# Editing a minibinder against a fungal nitroreductase domain

The target, a nitroreductase domain-containing protein from Aspergillaceae: MGSTTVEFTNPATSSLLEIVKARRTYYDLKGESPVSDDVIERIVHDSVLHVPSSFNTQTSRMVLLLKEEHKKVWDIAIAAMEDLVAAGHVPKEMYENHTKPKLNKFKDAYGTVLFFVDFESLAAIKEKFPTYADKFDPFAVESTAMSQYLVWLALEAEGLGANLQHYSPLVDERITKTWNLPASWKLDAQLVFGTPNSEPQEKAFAPLEDRFKVFGK

The starting binder, an 88-residue minibinder: GEENRKKLKKLLIMLRNMIILVFADYEGEPDVSEEIQRLFIEVIEQAIAIVEGEYKEKLREAIEILMEGYKNYPKFVAKLDKLLKQVQ

Folding the sequences together gives this model.
């Protein structure tokens, strides 16, 4: 039966990997949560503190939006898109028939986590290590990607589904102004979460042998 | 002229924003509906009407890729994104 059926030595490993296997994207989300807002806040808080960063540069920034603030961010996105339509920068039919319905579904979910990177905070280390300077921005992107995955997994473990969105740079200015965020916080992604209202889509896997090799066994 | 340059910039911004909206989801498939395909073609044809030379031919190639069907949609978007970066 091979190594995929071997039992883990530590039960914590099994618990972790069952969450990894269970985590999916859910687009049909209710504006409900099976856990308190304090639990959700702790998940985001622990992600900020404990997700690693290259050279401990700590470049990730996060904003948790709940209740009316969550609804507000999607109303801001709608307003931004309507301005883009009026300016001839987004087709009206695309907005009305595709984008606006999606943004309203996000608004009807329970909450949103905004993920940012502060690339400007890397200025000192880039000056200190100039021959390595081109590595720090990609590492900062890797760090927020790890944060995004950790938060997603922890929400899944608590019975919340989520989907990950990328509306930058279309919404950035309004978001920064609304919550008076530092200008150095560059928006990366938006994780929309709530109680799942439908099953996730079926998942297909590419051949493992094209993606994974073992040597020395 | 200057008016055509301004119109072209506006159309290119629209095409870039359409790409952002199609690829906003992480795990989901890009929106490849017939309406989205038609809208890309309409915007590209407006751009073709006001550009000349090699750039016009590259935009026509993008339409041809899209018209070959939904299986070529990722190739179409990749081609368009490359062209938009070259103009920006």
């Amino acid at each position: 039966m091979g190594s995929t059926t071997v039992e883990f030595t530590n039960p914590a490993t099994s618990s972790l990997l069952e969450i990894v296997k269970a985590r999916r994207t859910y687009y049909d989300l209710k504006g409900e949560s099976p856990v308190s807002d304090d639990v959700i806040e702790r998940i985001v808080h622990d992600s900020v503190l404990h997700v690693p960063s290259s050279f401990n540069t700590q470049t990730s920034r996060m904003v948790l939006l709940l209740k009316e603030e969550h609804k507000k961010v999607w109303d801001i996105a709608i307003a931004a898109m309507e301005d883009l339509v009026a300016a001839g920068h987004v087709p009206k039919e695309m907005y009305e028939n595709h984008t606006k319905p999606k943004l309203n579904k996000f608004k009807d979910a329970y909450g949103t986590v905004l993920f940012f990177v502060d690339f400007e905070s890397l200025a000192a280390i880039k000056e200190k290590f100039p021959t390595y300077a081109d590595k720090f921005d990609p590492f900062a992107v890797e760090s927020t990607a790890m944060s995004q995955y950790l938060v997603w997994l922890a929400l899944e473990a608590e019975g919340l589904g989520a989907n990950l969105q990328h509306y930058s740079p279309l919404v950035d200015e309004r978001i920064t102004k609304t919550w008076n965020l530092p200008a150095s916080w560059k928006l990366d992604a938006q994780l929309v979460f709530g109680t799942p209202n439908s099953e996730p889509q079926e998942k297909a896997f590419a051949p493992l042998e094209d993606r994974f090799k073992v040597f020395g066994k | 002229g200057e008016e055509n340059r301004k119109k072209l910039k506006k159309l290119l911004i629209m095409l870039r924003n359409m790409i952002i909206l199609v690829f906003a989801d992480y795990e989901g498939e890009p929106d490849v509906s017939e309406e989205i395909q038609r809208l890309f073609i309409e915007v590209i044809e407006q751009a073709i009407a006001i550009v000349e030379g090699e750039y016009k031919e590259k935009l026509r190639e993008a339409i041809e890729i899209l018209m070959e069907g939904y299986k070529n949609y990722p190739k179409f978007v990749a081609k368009l994104d490359k062209l938009l970066k070259q103009v920006q």

All structures and outcomes here are a model's predictions, and none has been checked by experiment.

The binder's first two helices meet a largely helical patch of the target running from M81 to K102. The binder loop between them lies against target residues R23 to Y27 and L164 to Y167. Each step edits the incumbent, the best design so far, and is compared with it. Edited positions always belong to the binder.

## 1. M14L/L39Y

M14, in helix 1, rests against the target loop G88 to P91. L39, in helix 2, touches target E93 and M94. What happens with a branched leucine and an aromatic tyrosine?

Prediction: The design ranks lower. Y39 keeps the same neighbours, but L14 misses target G88, and binder E35 loses its hydrogen bond to target N97. Either new shape may fit less well.

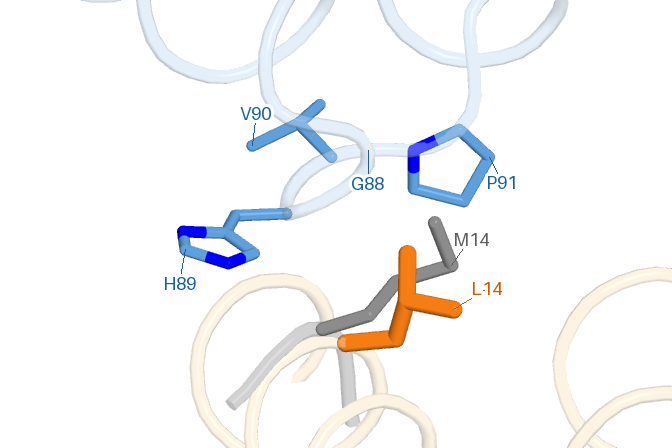
M14L beside target G88 to P91, with the old side chain gray, the new one orange and target residues blue. Each close-up shows one of several predicted models, with close polar atoms joined by dashes; some don't hold up in repeat predictions, and the text doesn't count them.

## 2. E35L/E52V

E35, in helix 2, hydrogen-bonds to target N97 and H98, while loop residue E52 has no lasting target contact. How do hydrophobic replacements fare?

Prediction: The ranking is about level, and the incumbent stays. L35 lies against target E93 and N97, and V52 remains off the interface. The new packing may offset the lost hydrogen bonds.

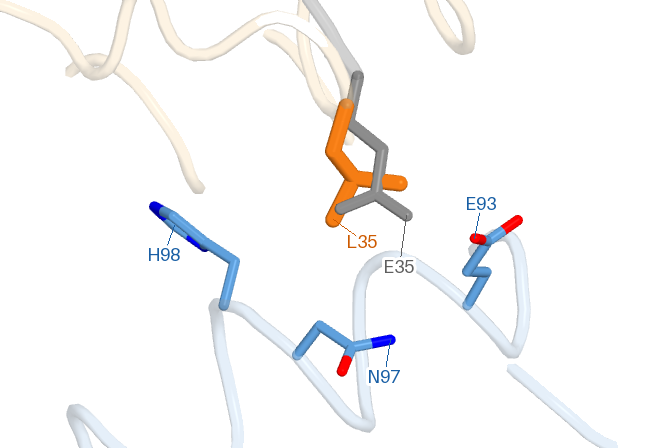
E35L with target E93, N97 and H98.

## 3. M14F/M18F

M14 covers target G88 to P91, and M18, a turn along the helix, touches target P91 and M94. What do two phenylalanines do here?

Prediction: This variant ranks far lower. The model cannot place it reliably, so there are no new contacts to read. Rigid rings may not fit where flexible methionines did.

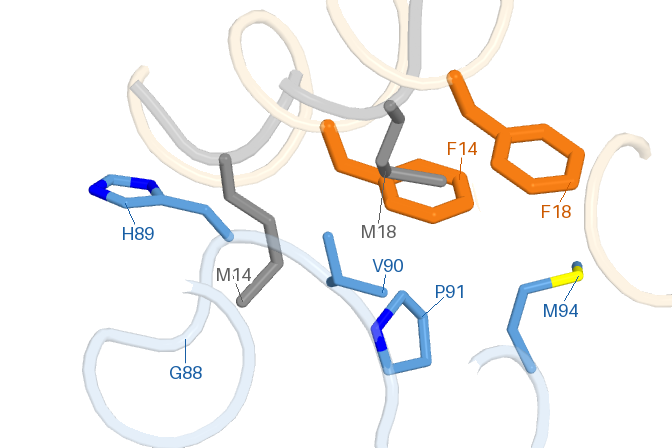
M14F/M18F with target G88 to P91 and M94.

## 4. A24V/E27R

In the binder loop, A24 hydrogen-bonds through its backbone to target H166 and touches target Y167. E27 forms a salt bridge with target R23 and hydrogen bonds with target T25. What follows from added branching and a reversed charge?

Prediction: It ranks lower. V24 touches target H166 without hydrogen bonding, and R27 only grazes the target. A positive charge probably suits the neighbourhood of target R23 poorly, though the valine may also contribute.

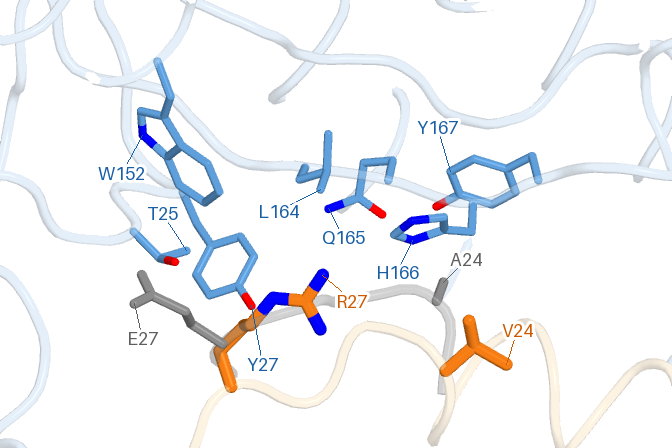
A24V/E27R with target residues including T25, Y27, H166 and Y167.

## 5. L21I/D25L

L21, in helix 1, nestles among target M81, V90, M94, T99, Y167 and L170. Loop residue D25 touches target Y27, pairs with target K102 and hydrogen-bonds to target Q165. How do isoleucine and leucine compare?

Prediction: The pair ranks lower. I21 loses target M94 and Y167, although its backbone bonds to target K102. L25 makes none of the aspartate's polar contacts, and the loop's backbone pairing with target L164 and H166 is lost. Removing the acid may unsettle the loop.

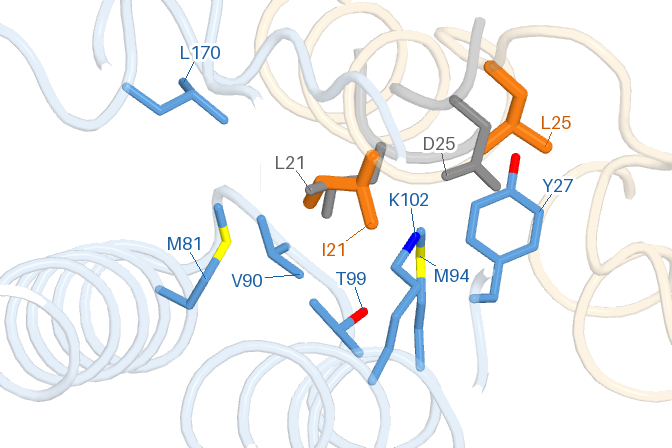
L21I/D25L with target residues including Y27, M81, V90, K102 and L170.

## 6. E35L/L39F

E35 bonds to target N97 and H98, and L39 touches target E93 and M94. What if the leucine from step 2 comes with phenylalanine at 39?

Prediction: The result ranks far lower. L35 sits as in step 2, F39 also reaches target P91, and binder M14 loses target V90. Since E35L was tolerated earlier, the ring is the likelier cause, perhaps by crowding helix 1.

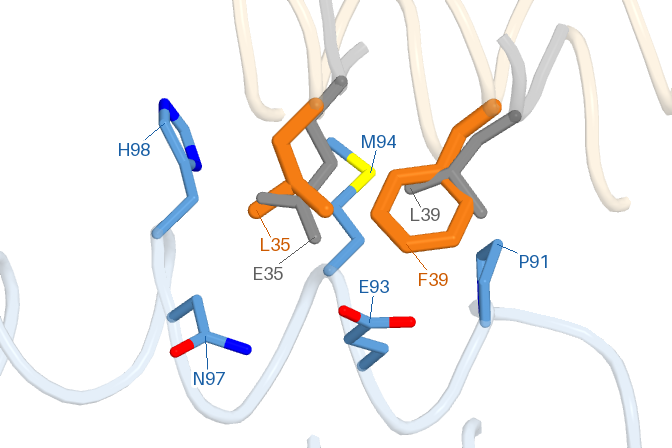
E35L/L39F with target P91, E93, M94, N97 and H98.

## 7. V32D/A62L

Neither V32, in the loop before helix 2, nor A62, in helix 3, stays in contact with the target. What comes of an acid at one and a larger hydrophobe at the other?

Prediction: The design ranks higher and becomes the incumbent, carrying both edits forward. Neither new residue engages the target, so contacts do not explain the gain. An effect on the binder's own fold is possible.

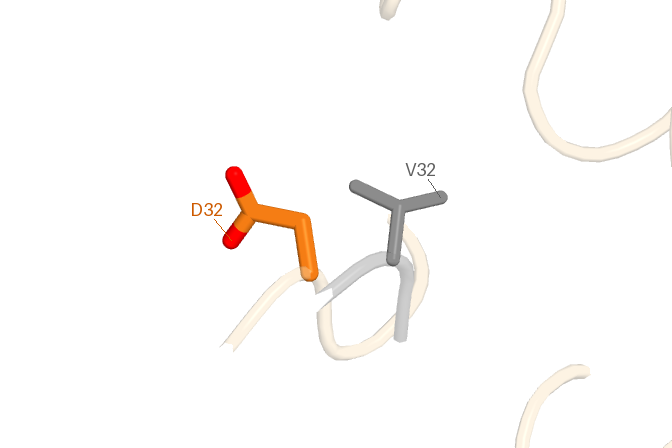
V32D, with no target residue near enough to draw.

## 8. I20M/Y26H

I20, in helix 1, touches target L170. Loop residue Y26 lies against target L164 and H166, pairing backbones with the former. How do methionine and a smaller, polar ring perform?

Prediction: They rank lower. M20 leaves the target, H26 makes only a backbone bond to target Y27, and binder L21 loses target T99, Y167 and L170. Reduced hydrophobic packing is a plausible cause, from either edit.

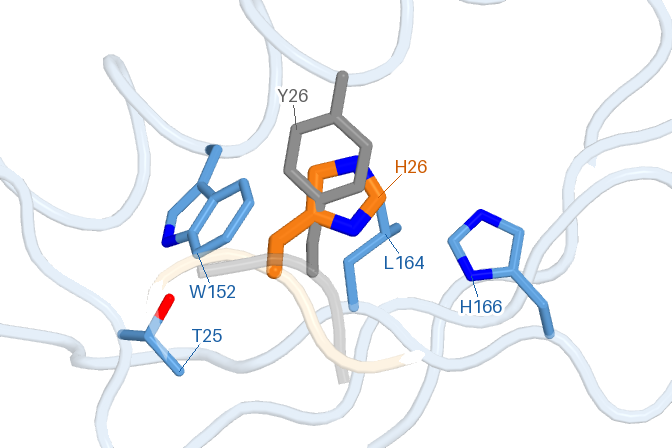
Y26H with target T25, W152, L164 and H166.

## 9. Y26F/I36V

Y26 meets target L164 and H166, and I36, in helix 2, meets target M94 and H98. What is the effect of removing a hydroxyl and a methyl group?

Prediction: The rank hardly moves, so the incumbent remains. F26 reproduces the tyrosine's contacts, suggesting that the hydroxyl is dispensable. V36 keeps target H98 but no longer reaches target M94.

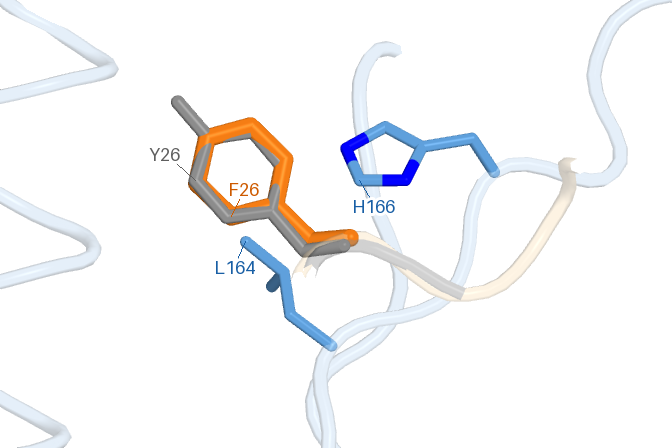
Y26F with target L164 and H166.

## 10. E27G/E35A

E27 binds target R23 and T25, while E35 bonds to target N97 and H98. What happens when both are cut short?

Prediction: The variant ranks lower. G27 merely brushes target Y27, and A35 skims target E93 and H98. Both sets of polar bonds vanish with little packing in exchange, which probably accounts for the drop.

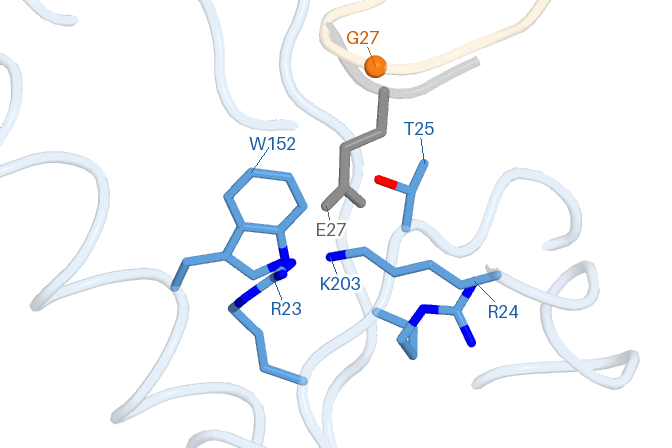
E27G with target R23, R24, T25, W152 and K203.

## 11. L21V/R38H

L21 occupies its largely hydrophobic pocket, and R38, in helix 2, has no persistent target partner. How do valine and histidine fare?

Prediction: This pair ranks lower. V21 retains target M81, M94 and T99 but loses target V90, Y167 and L170. H38 stays off the interface, so an underfilled pocket is the simpler explanation.

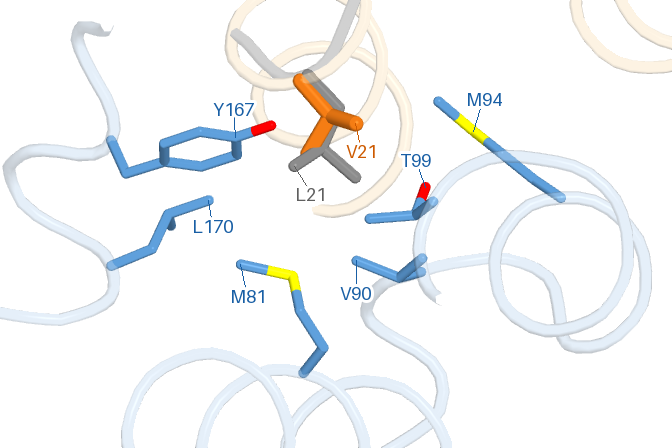
L21V with target M81, V90, M94, T99, Y167 and L170.

## 12. F23M/E64R

Loop residue F23 and helix 3 residue E64 both lack regular target contacts. What do a flexible methionine and a charge reversal bring?

Prediction: The design ranks higher, and both edits join the incumbent. M23 just grazes target K102 and R64 stays clear of the target, but the loop rearranges. Binder A24 gives up target H166 and Y167, binder D25 now hydrogen-bonds to target H166, and binder V22 reaches target M94. This reseating may explain the gain, though neither edit is tested alone.

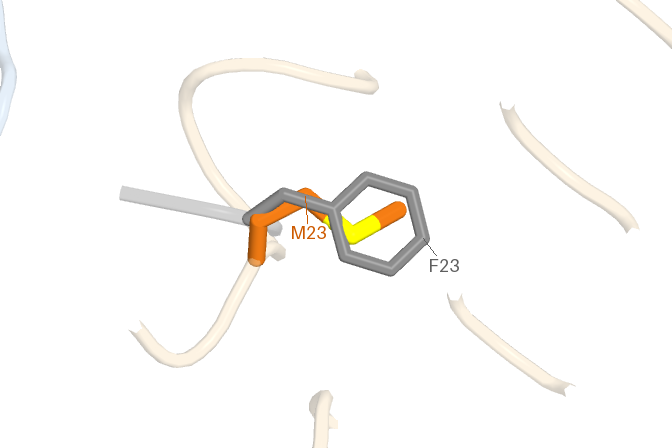
F23M, with no target residue within drawing range.

## 13. K10S/E27D

K10, in helix 1, touches target G88 and H89. E27 now forms salt bridges with target R23, R24 and K203 and still bonds to target T25. How do shorter side chains compare?

Prediction: They rank lower. S10 scarcely reaches its neighbours. D27 keeps the bridges to target R23 and K203 but loses the one to target R24, and binder I20 and V22 lose their packing. Reach may matter at either position.

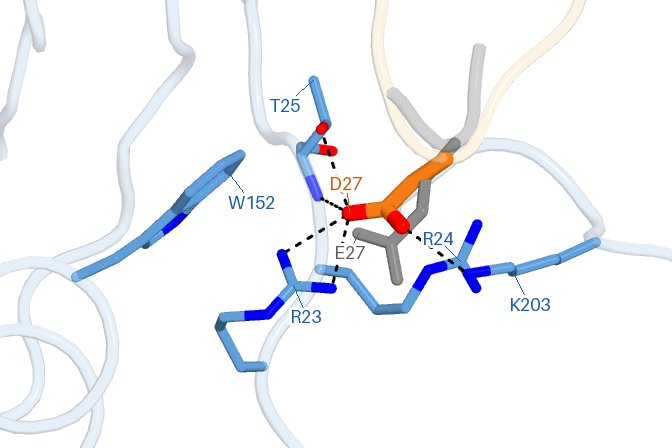
E27D with target R23, R24, T25, W152 and K203.

## 14. L21I/Y26M

L21 fills its pocket, and Y26 now lies against target W152, L164 and H166. What do isoleucine and methionine change?

Prediction: The two designs rank about alike, and the incumbent is kept. I21 loses only target Y167. M26 covers target L164 and H166, and binder A24 takes back the bonding to target H166 from binder D25. Position 26 apparently needs no ring, and the tolerance of L21I here points toward D25L as the problem in step 5.

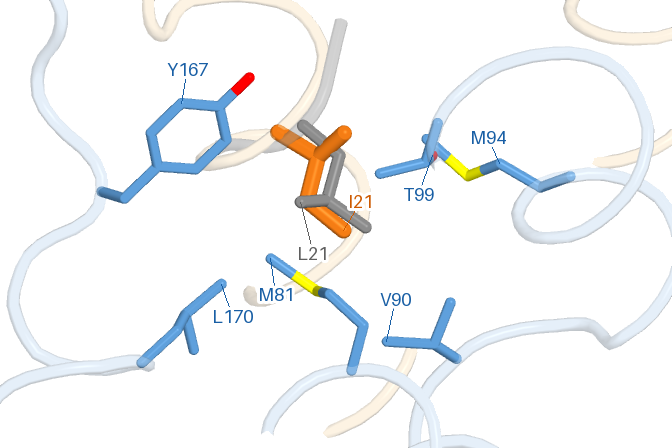
L21I with target M81, V90, M94, T99, Y167 and L170.

## 15. R16T/L39V

R16, in helix 1, lightly brushes target P169, and L39 now rests on target P91 and M94. What follows from two small, branched residues?

Prediction: The design ranks lower. T16 leaves the target, V39 trades target M94 for E93, and binder I20 loses target L170. Together with steps 1 and 6, this suggests that leucine's size suits position 39, although both new residues also favor helices less.

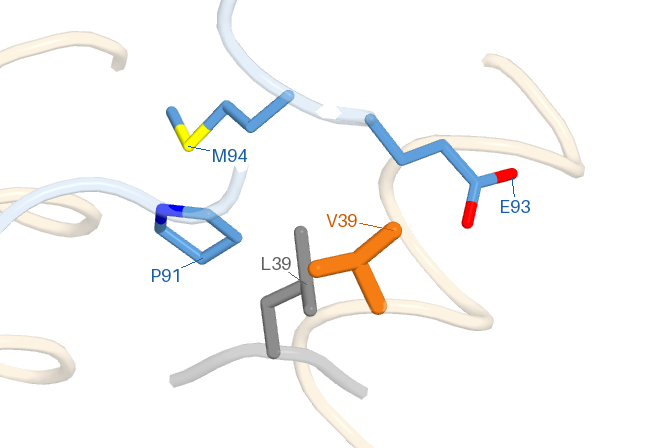
L39V with target P91, E93 and M94.

## 16. D31P/E35R

Loop residue D31 hydrogen-bonds to target H98, and E35 to target N97 and H98. How do proline and arginine fare in their place?

Prediction: The variant ranks lower. P31 makes no lasting contact, and R35 only skims target N97. Losing both partners of target H98 is a likely reason, and proline may also constrain the loop.

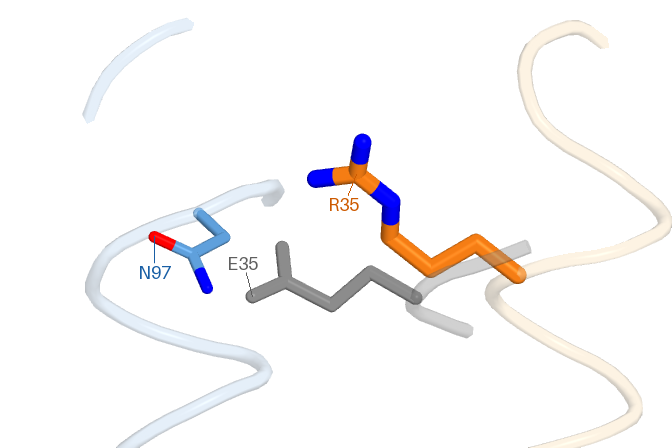
E35R with target N97, the old binder overlaid on the new pose.

## 17. G1S/Y26G

G1, at the binder's N-terminus, is off the interface, while Y26 covers target W152, L164 and H166. What happens with serine and glycine?

Prediction: It ranks lower. S1 remains uninvolved. G26 pairs backbones with target L164 but has no side chain to pack. The loop shifts much as in step 14, where the rank held, so missing bulk or added flexibility is the likelier cause.

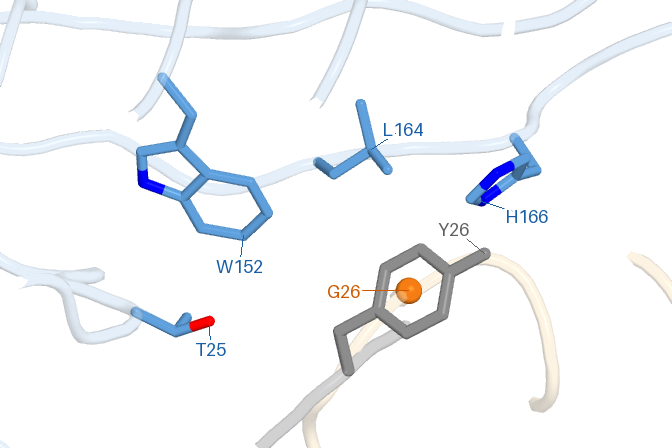
Y26G with target T25, W152, L164 and H166.

## 18. I13F/M14W

I13, in helix 1, touches target H89, and M14 spans target G88 to P91. How do two aromatic residues sit there?

Prediction: The design ranks far lower. F13 keeps target H89, and W14 touches target H89 to P91 and hydrogen-bonds to the backbone of target G88. However, binder K10, I20 and L21 all lose contacts, suggesting that the rings displace helix 1.

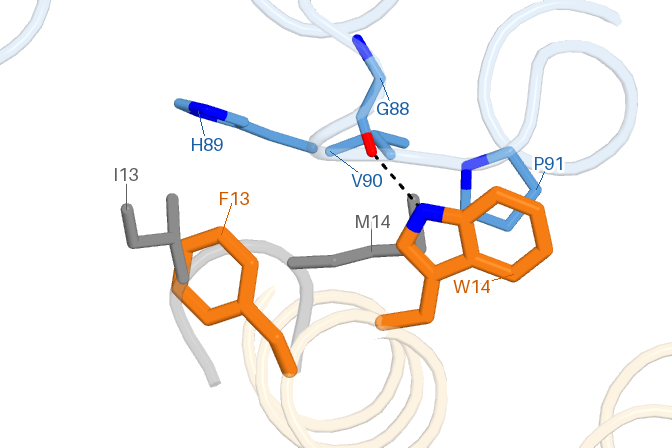
I13F/M14W with target G88 to P91.

## The best design and what the target wants

The best design comes from step 12. It carries F23M/V32D/A62L/E64R and ranks higher than the start, with a confidently modelled interface.

Its sequence: GEENRKKLKKLLIMLRNMIILVMADYEGEPDDSEEIQRLFIEVIEQAIAIVEGEYKEKLRELIRILMEGYKNYPKFVAKLDKLLKQVQ

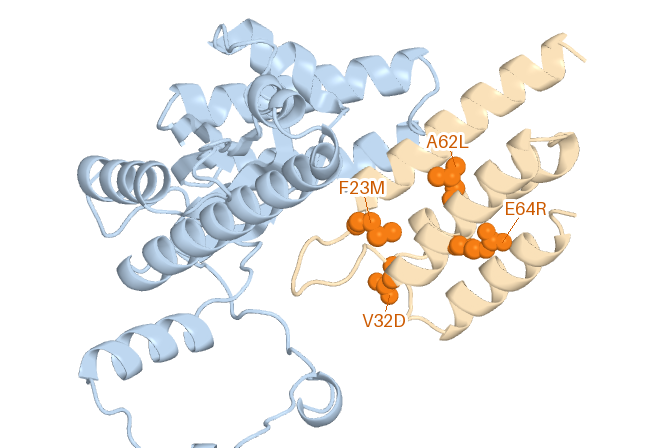
The whole final complex, with the target pale blue, the binder pale orange and the changed side chains as orange spheres.

Both gains come from positions that had no regular target contact, so the residues supporting an interface deserve attention. Because every step pairs two edits, preferences at single positions remain inferences.

On the binder's helices, the predictions favor hydrophobic side chains of moderate size. Leucine, or perhaps isoleucine, suits position 21, in the pocket around target M81, V90 and L170. Methionines at 14 and 18 and leucine at 39 suit the surface from target G88 to M94.

In the binder loop, they favor aspartate at 25 near target H166, a sizeable hydrophobe at 26 (tyrosine, phenylalanine or methionine) against target L164, and glutamate at 27 facing target R23, R24 and K203. Binder D31 and E35 supply hydrogen bonds around target H98, though leucine is tolerated at 35.

The predictions argue most strongly against aromatic rings at binder positions 13, 14, 18 and 39. They also discourage valine at 21 or 39, glycine or histidine at 26, and shortening, removing or reversing the acid at 27.